Q: How can a nanobody grip a protein surface where greasy side chains sit among charged and polar ones? It has to cover the former without leaving the latter buried and unpaired. The target here is a DNA/RNA-binding protein Alba-like domain-containing protein from Chlamydomonadales.

Target sequence: MAEAAPRHPGRIQVSNKKPLFFYVSLGKRLLAEHGEIQLSALGYAVSTMVTVAELLKKDKLAVERKLTTSLEPYTDDGKARAVHKPKLEILLGKSDDFDKIMEEQAAAKAKEDK

Starting nanobody: QVQLVESGGGLVQPRGSLRLSCAASGFTGRIEVSSWYRQAPGKEREMVSTILYSGSLINYSDSVKGRFTISRDNAKNTVYLHMNSLKPEDTAVYYCNASNPSIYPWGQGTQVTVSS

A: All structures and outcomes here are computed, not measured. Numbering runs sequentially along each chain, with no antibody scheme, and every mutation is in the binder. The model cannot confidently place the starting design on the target, so its contacts are unknown.

Q: What does T to S at position 28, in CDR1, do?

A: The mutant ranks about the same and is not kept. S28 rests against the target's E112, but dropping a methyl group makes no evident difference.

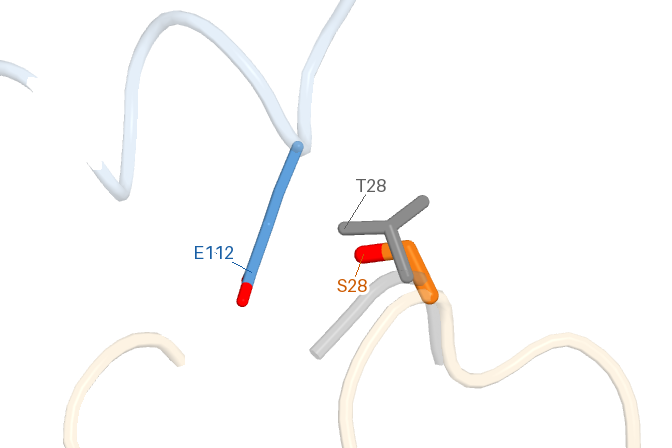
T to S at position 28 beside the target's E112, with the old side chain gray, the new one orange and target residues blue. Each close-up shows one of several predicted models, with close polar atoms joined by dashes; some don't hold up in repeat predictions, and the text doesn't count them.

Q: And S to Q at position 99, in CDR3, again with no known contacts?

A: Computed binding goes up, making this the current lead. Q99 lies against the target's P19, L20 and F21 and hydrogen-bonds to the backbone of the latter two. The longer side chain probably brings its amide within reach of that backbone.

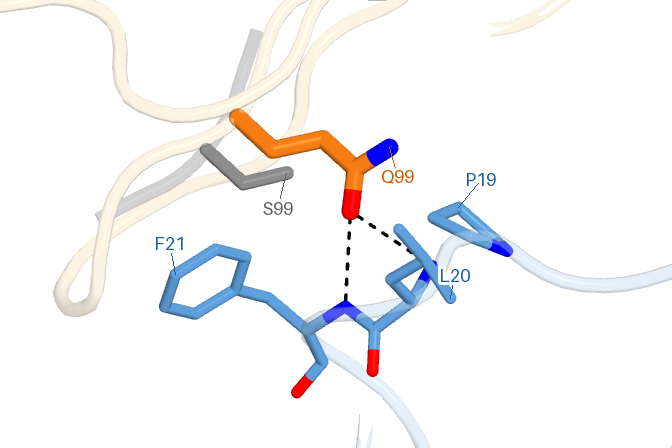
S to Q at position 99, with the target's P19, L20 and F21.

Q: P101 in CDR3 touches the target's F21. What about P to D at position 101?

A: It ranks far lower, with no reliable placement. The new carboxylate may be repelled by the target's nearby D59.

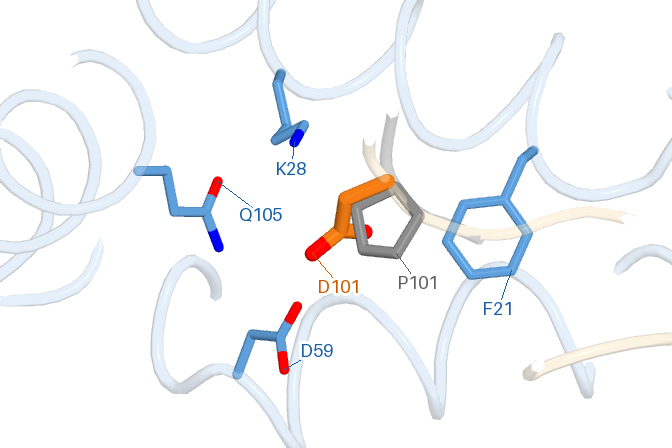
P to D at position 101, laid onto the earlier pose, with the target's F21, K28, D59 and Q105.

Q: In CDR2, I58 contacts the target's T51 and makes a backbone hydrogen bond to its S47. How does I to T at position 58 fare?

A: It is less likely to bind, by the model, and its pose is uncertain. Threonine may be too small and polar for this spot.

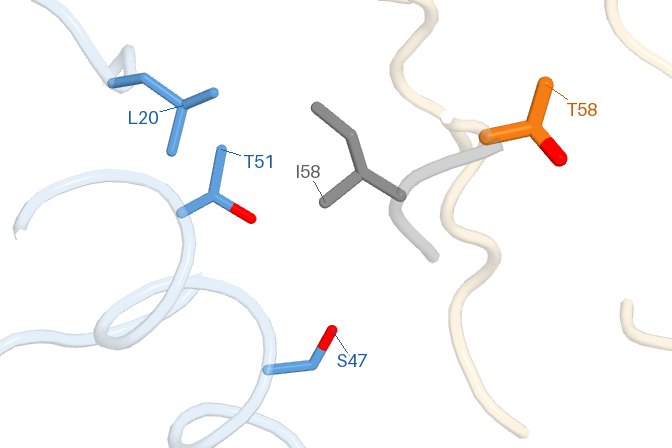
I to T at position 58, with the target's L20, S47 and T51.

Q: What about P to Q at position 101, replacing the proline against the target's F21?

A: This ranks higher and becomes the current lead. Q101 keeps that contact and hydrogen-bonds to the target's K28 and D59. A neutral amide can both donate and accept, which probably suits those opposite charges. Elsewhere, binder T28 gains a hydrogen bond to target E112, while binder N59 loses one to the backbone of target Y44.

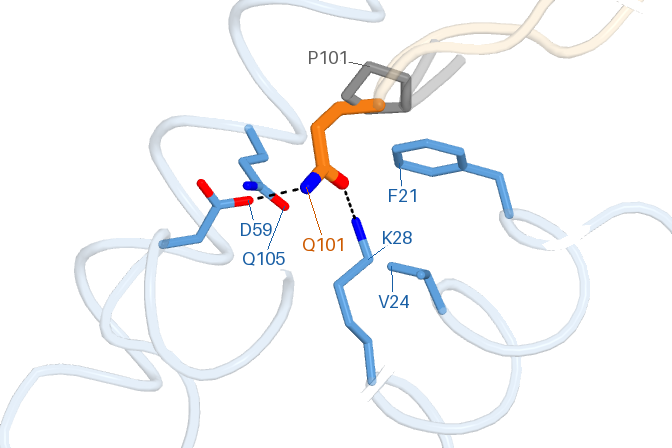
P to Q at position 101, with the target's F21, K28 and D59.

Q: G29 in CDR1 has no steady contact, while Y104 in CDR3 meets the target's F21 and F22. Suppose we combine G to R at position 29 with Y to I at position 104?

A: Computed binding goes down. R29 forms a salt bridge with the target's E112, but I104 trades F22 for P19, and binder N59 loses a hydrogen bond to target T48. This pair alone cannot show which mutation is responsible.

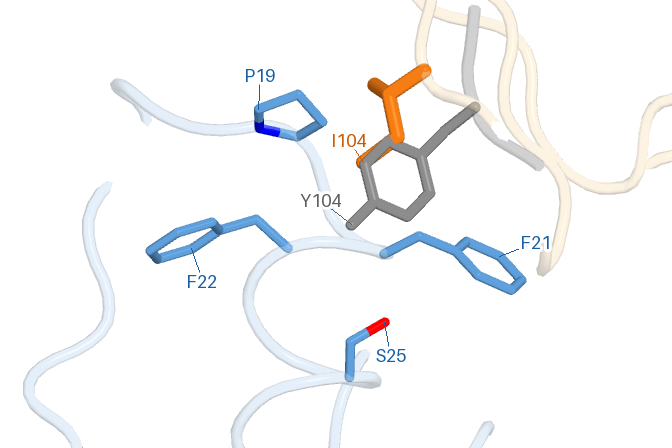
Y to I at position 104, with the target's P19, F21 and F22.

Q: T28 hydrogen-bonds to the target's E112. What happens with T to R at position 28?

A: The mutation is computed to be unfavorable. R28 still touches E112, but hydrogen-bonds to the backbone of the target's K114 instead, apparently a poor exchange in this design.

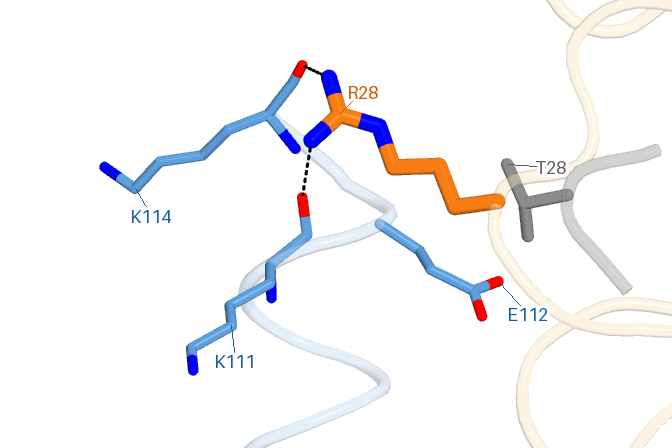
T to R at position 28, with the target's E112 and K114.

Q: And Y to H at position 104, changing the ring that meets the target's F21 and F22?

A: The mutant is far less likely to bind, by the model, and has no dependable pose. Histidine is probably too polar for those phenylalanines.

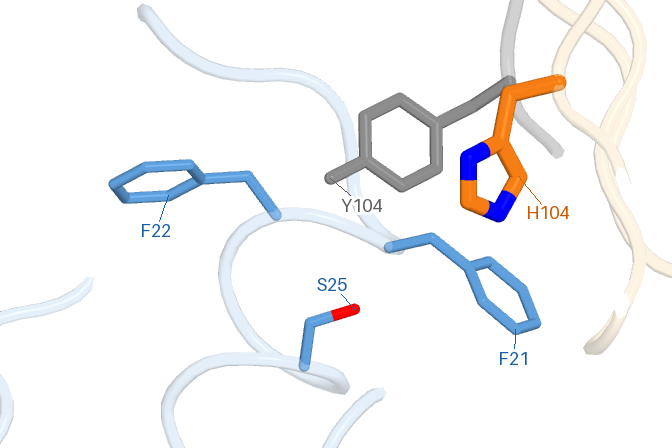
Y to H at position 104, with the target's F21 and F22.

Q: E32 in CDR1 leans on the target's F21, and S102 in CDR3 grazes its K109 and E112. What about E to D at position 32 with S to T at position 102?

A: Computed binding drops sharply, and the placement becomes uncertain. Shortening E32 might cost its contact with F21, but the two effects cannot be separated.

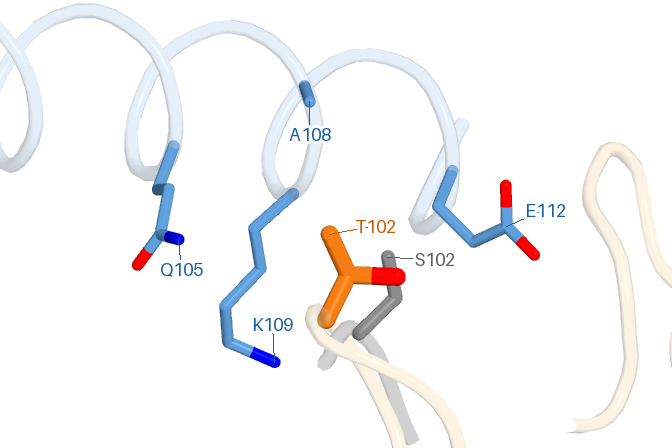
S to T at position 102, with the target's K109 and E112.

Q: Take G to S at position 29, Q to S at position 99 and Q to P at position 101. The glycine has no steady partner, while the glutamines bond to the target's backbone and its K28 and D59.

A: Together they rank far lower. S29 hydrogen-bonds to the target's E112, and binder M47 gains a backbone bond with target N16. However, S99 and P101 only touch F21, and binder N59 loses its bond to target T48. Losing the glutamines' hydrogen bonds is the likeliest cause.

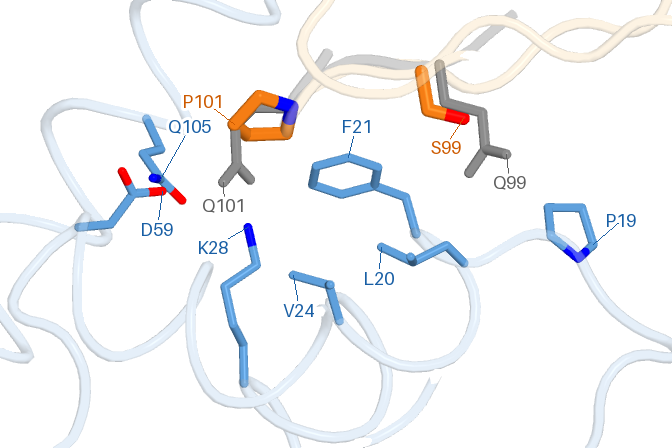
Q to P at position 101 and Q to S at position 99, with the target's L20, F21, K28 and D59.

Q: What does Y to I at position 104 do alone, replacing the tyrosine against the target's F21 and F22?

A: It ranks lower. I104 again touches P19 and F21 but misses F22, and binder N59 loses its bond to target T48. This mutation could therefore account for the earlier pair's decline.

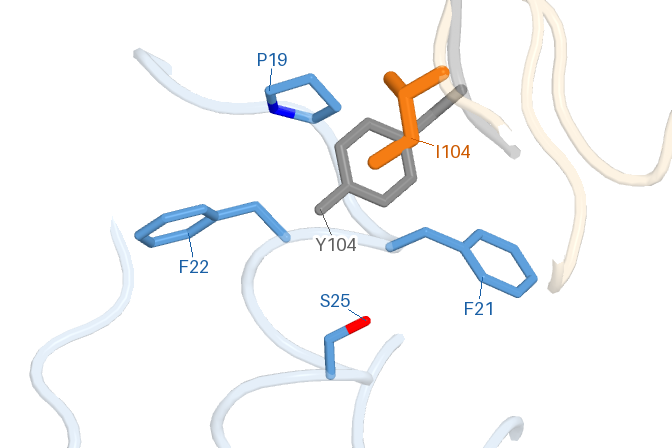
Y to I at position 104, with the target's P19, F21 and F22.

Q: G29 still lacks a partner, and I58 now touches the target's S47 and T51. How about G to R at position 29 with I to L at position 58?

A: Computed binding is essentially unchanged, so the current lead stays. R29 pairs with the target's E112, and binder R30 moves away from the like charge of target K58, but L58 keeps only the S47 contact. Gains and losses may cancel.

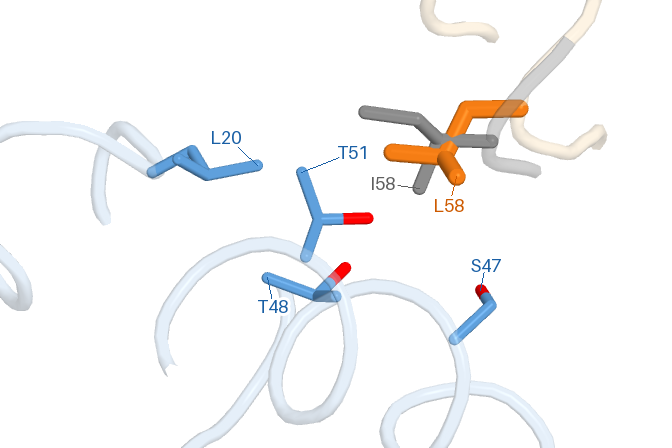
I to L at position 58, with the target's S47 and T51.

Q: E32 rests on the target's F21, which N100 in CDR3 only brushes. What of E to Q at position 32 with N to V at position 100?

A: The pair is computed to be strongly unfavorable and cannot be placed reliably. The contacts don't explain why, and either mutation could be responsible.

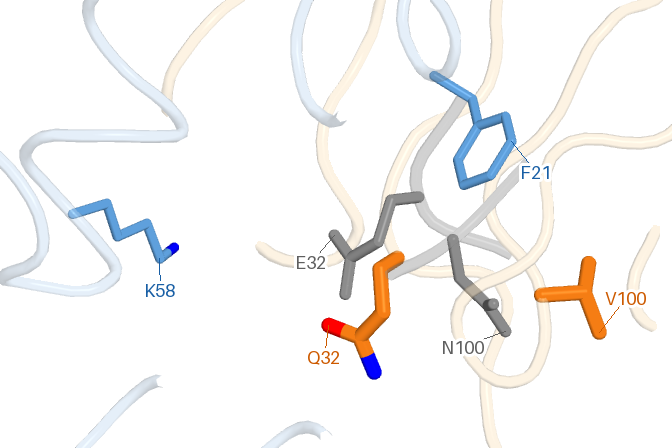
E to Q at position 32 and N to V at position 100, with the target's F21 and K58.

Q: Consider G to R at position 29, I to L at position 58 and I to G at position 103, in CDR3. Of the old residues, only I58 has steady contacts, with the target's S47 and T51.

A: This mutant is more likely to bind, by the model, and all three mutations enter the current lead. R29 and L58 make the same contacts as before. Since that pair was neutral, G103 appears to make the difference. It has no steady target contact, so perhaps it helps the loop bend.

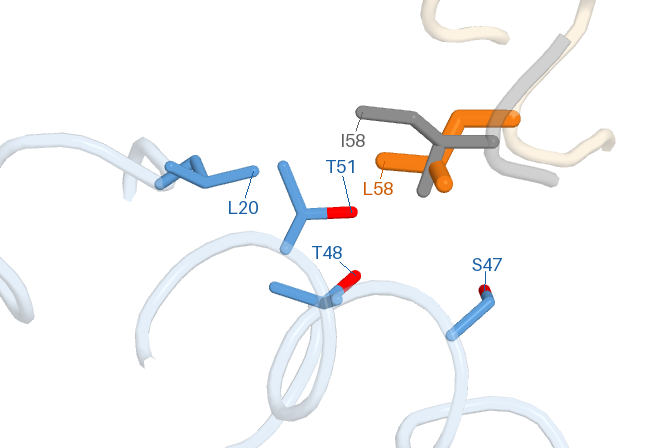
I to L at position 58, with the target's S47 and T51.

Q: N97 in CDR3 touches the target's P19. What about N to R at position 97?

A: Computed binding falls steeply. R97 still touches P19, but binder Y37, M47 and W106 lose their links to the target's K18, N16 and P19, respectively. Despite new contacts elsewhere, the bulky arginine seems to push the framework off this target loop.

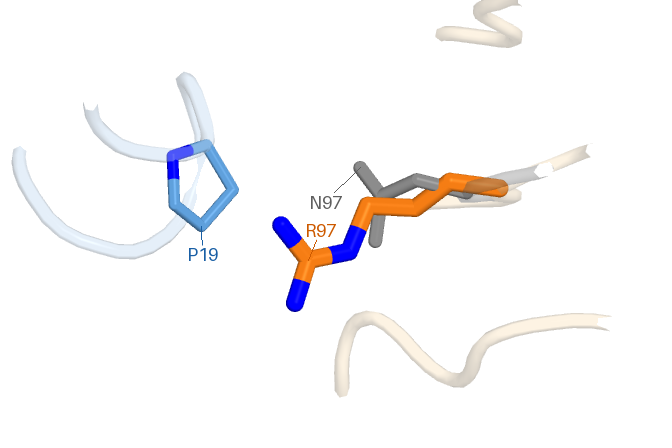
N to R at position 97, with the target's P19.

Q: R29 pairs with the target's E112, and Y104 now covers its P19, F21 and F22. What follows from R to K at position 29 with Y to K at position 104?

A: The mutant ranks far lower, with no trustworthy pose. A charge against that greasy patch is the likelier culprit, though neither mutation is isolated.

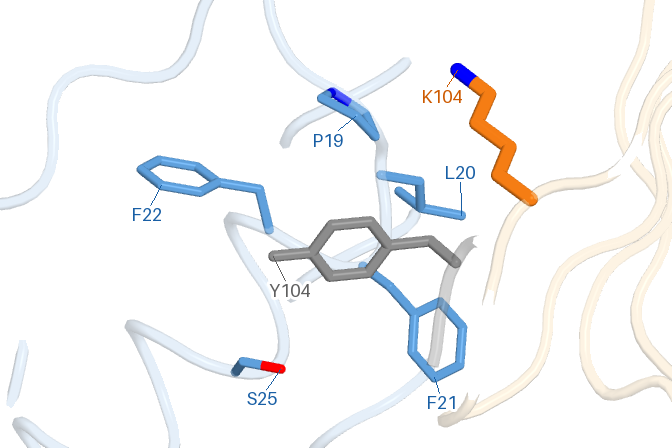
Y to K at position 104, with the target's P19, F21 and F22.

Q: V33 in CDR1 touches the target's F21, and Y104 covers the same patch as before. What about V to A at position 33 with Y to I at position 104?

A: The pair is computed to be favorable and becomes the current lead. A33 just skims the target's L20, and I104 now reaches P19, F21 and F22. Binder Y37 shifts its hydrogen bond from the backbone of target K18 to K17 and takes up a P19 contact as N97 loses one. L58 gains the target's L20. The smaller residues may let the surfaces settle differently, but the current lead had also changed since I104 was last tried, so A33 cannot take sole credit.

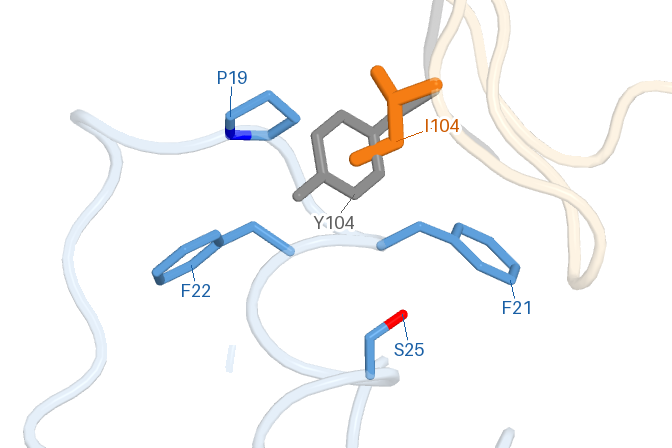
Y to I at position 104, with the target's P19, F21 and F22.

Q: With T28 still hydrogen-bonded to the target's E112, what does T to R at position 28 do in this design?

A: It ranks about level and is not kept. R28 touches E112 without the hydrogen bond. Binder R29 packs against E112 too, and binder N59 regains its bond to target T48, which may compensate.

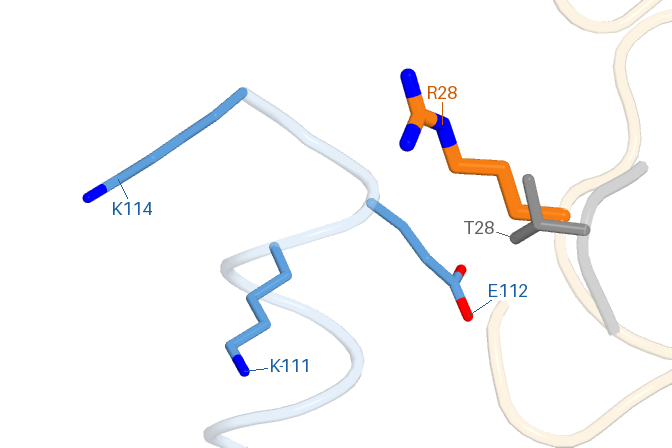
T to R at position 28, with the target's E112 and K114.

Q: Which design comes out best overall?

A: The one carrying R29, A33, L58, Q99, Q101, G103 and I104. It ranks far higher than the start, and its predicted interface is confident.

Final nanobody: QVQLVESGGGLVQPRGSLRLSCAASGFTRRIEASSWYRQAPGKEREMVSTILYSGSLLNYSDSVKGRFTISRDNAKNTVYLHMNSLKPEDTAVYYCNAQNQSGIPWGQGTQVTVSS

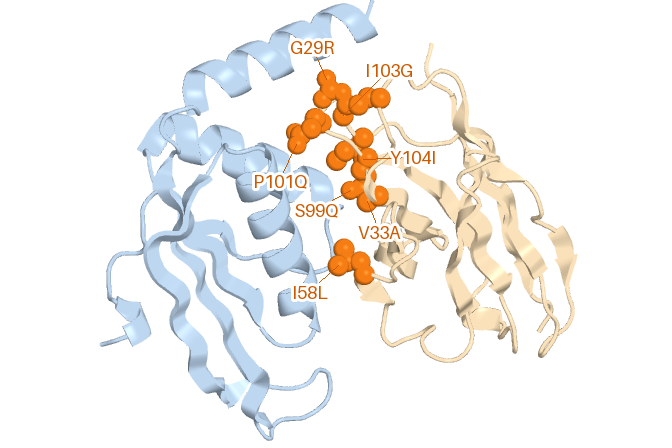
The whole final complex, with the target pale blue, the binder pale orange and side chains that differ from the start as orange spheres.

Q: What does this target want from a binder?

A: The predictions favor an interface centered on the target's P19, L20, F21 and F22. They favor glutamine at binder position 99 to bond with that backbone, and at 101 to bridge the target's K28 and D59. Position 104 suits a large hydrophobic residue, with isoleucine preferred only alongside other mutations. Position 58 suits leucine or isoleucine, and 103 glycine. At the edges, binder T28, R29 and S102 engage the target's E112, while Y37, M47 and N59 hold its loop around N16.

The predictions disfavor aspartate at binder position 101, threonine at 58, arginine at 97, and histidine or probably lysine at 104. E32, which rests on the target's F21, is safest left alone, although it was only ever changed alongside another residue.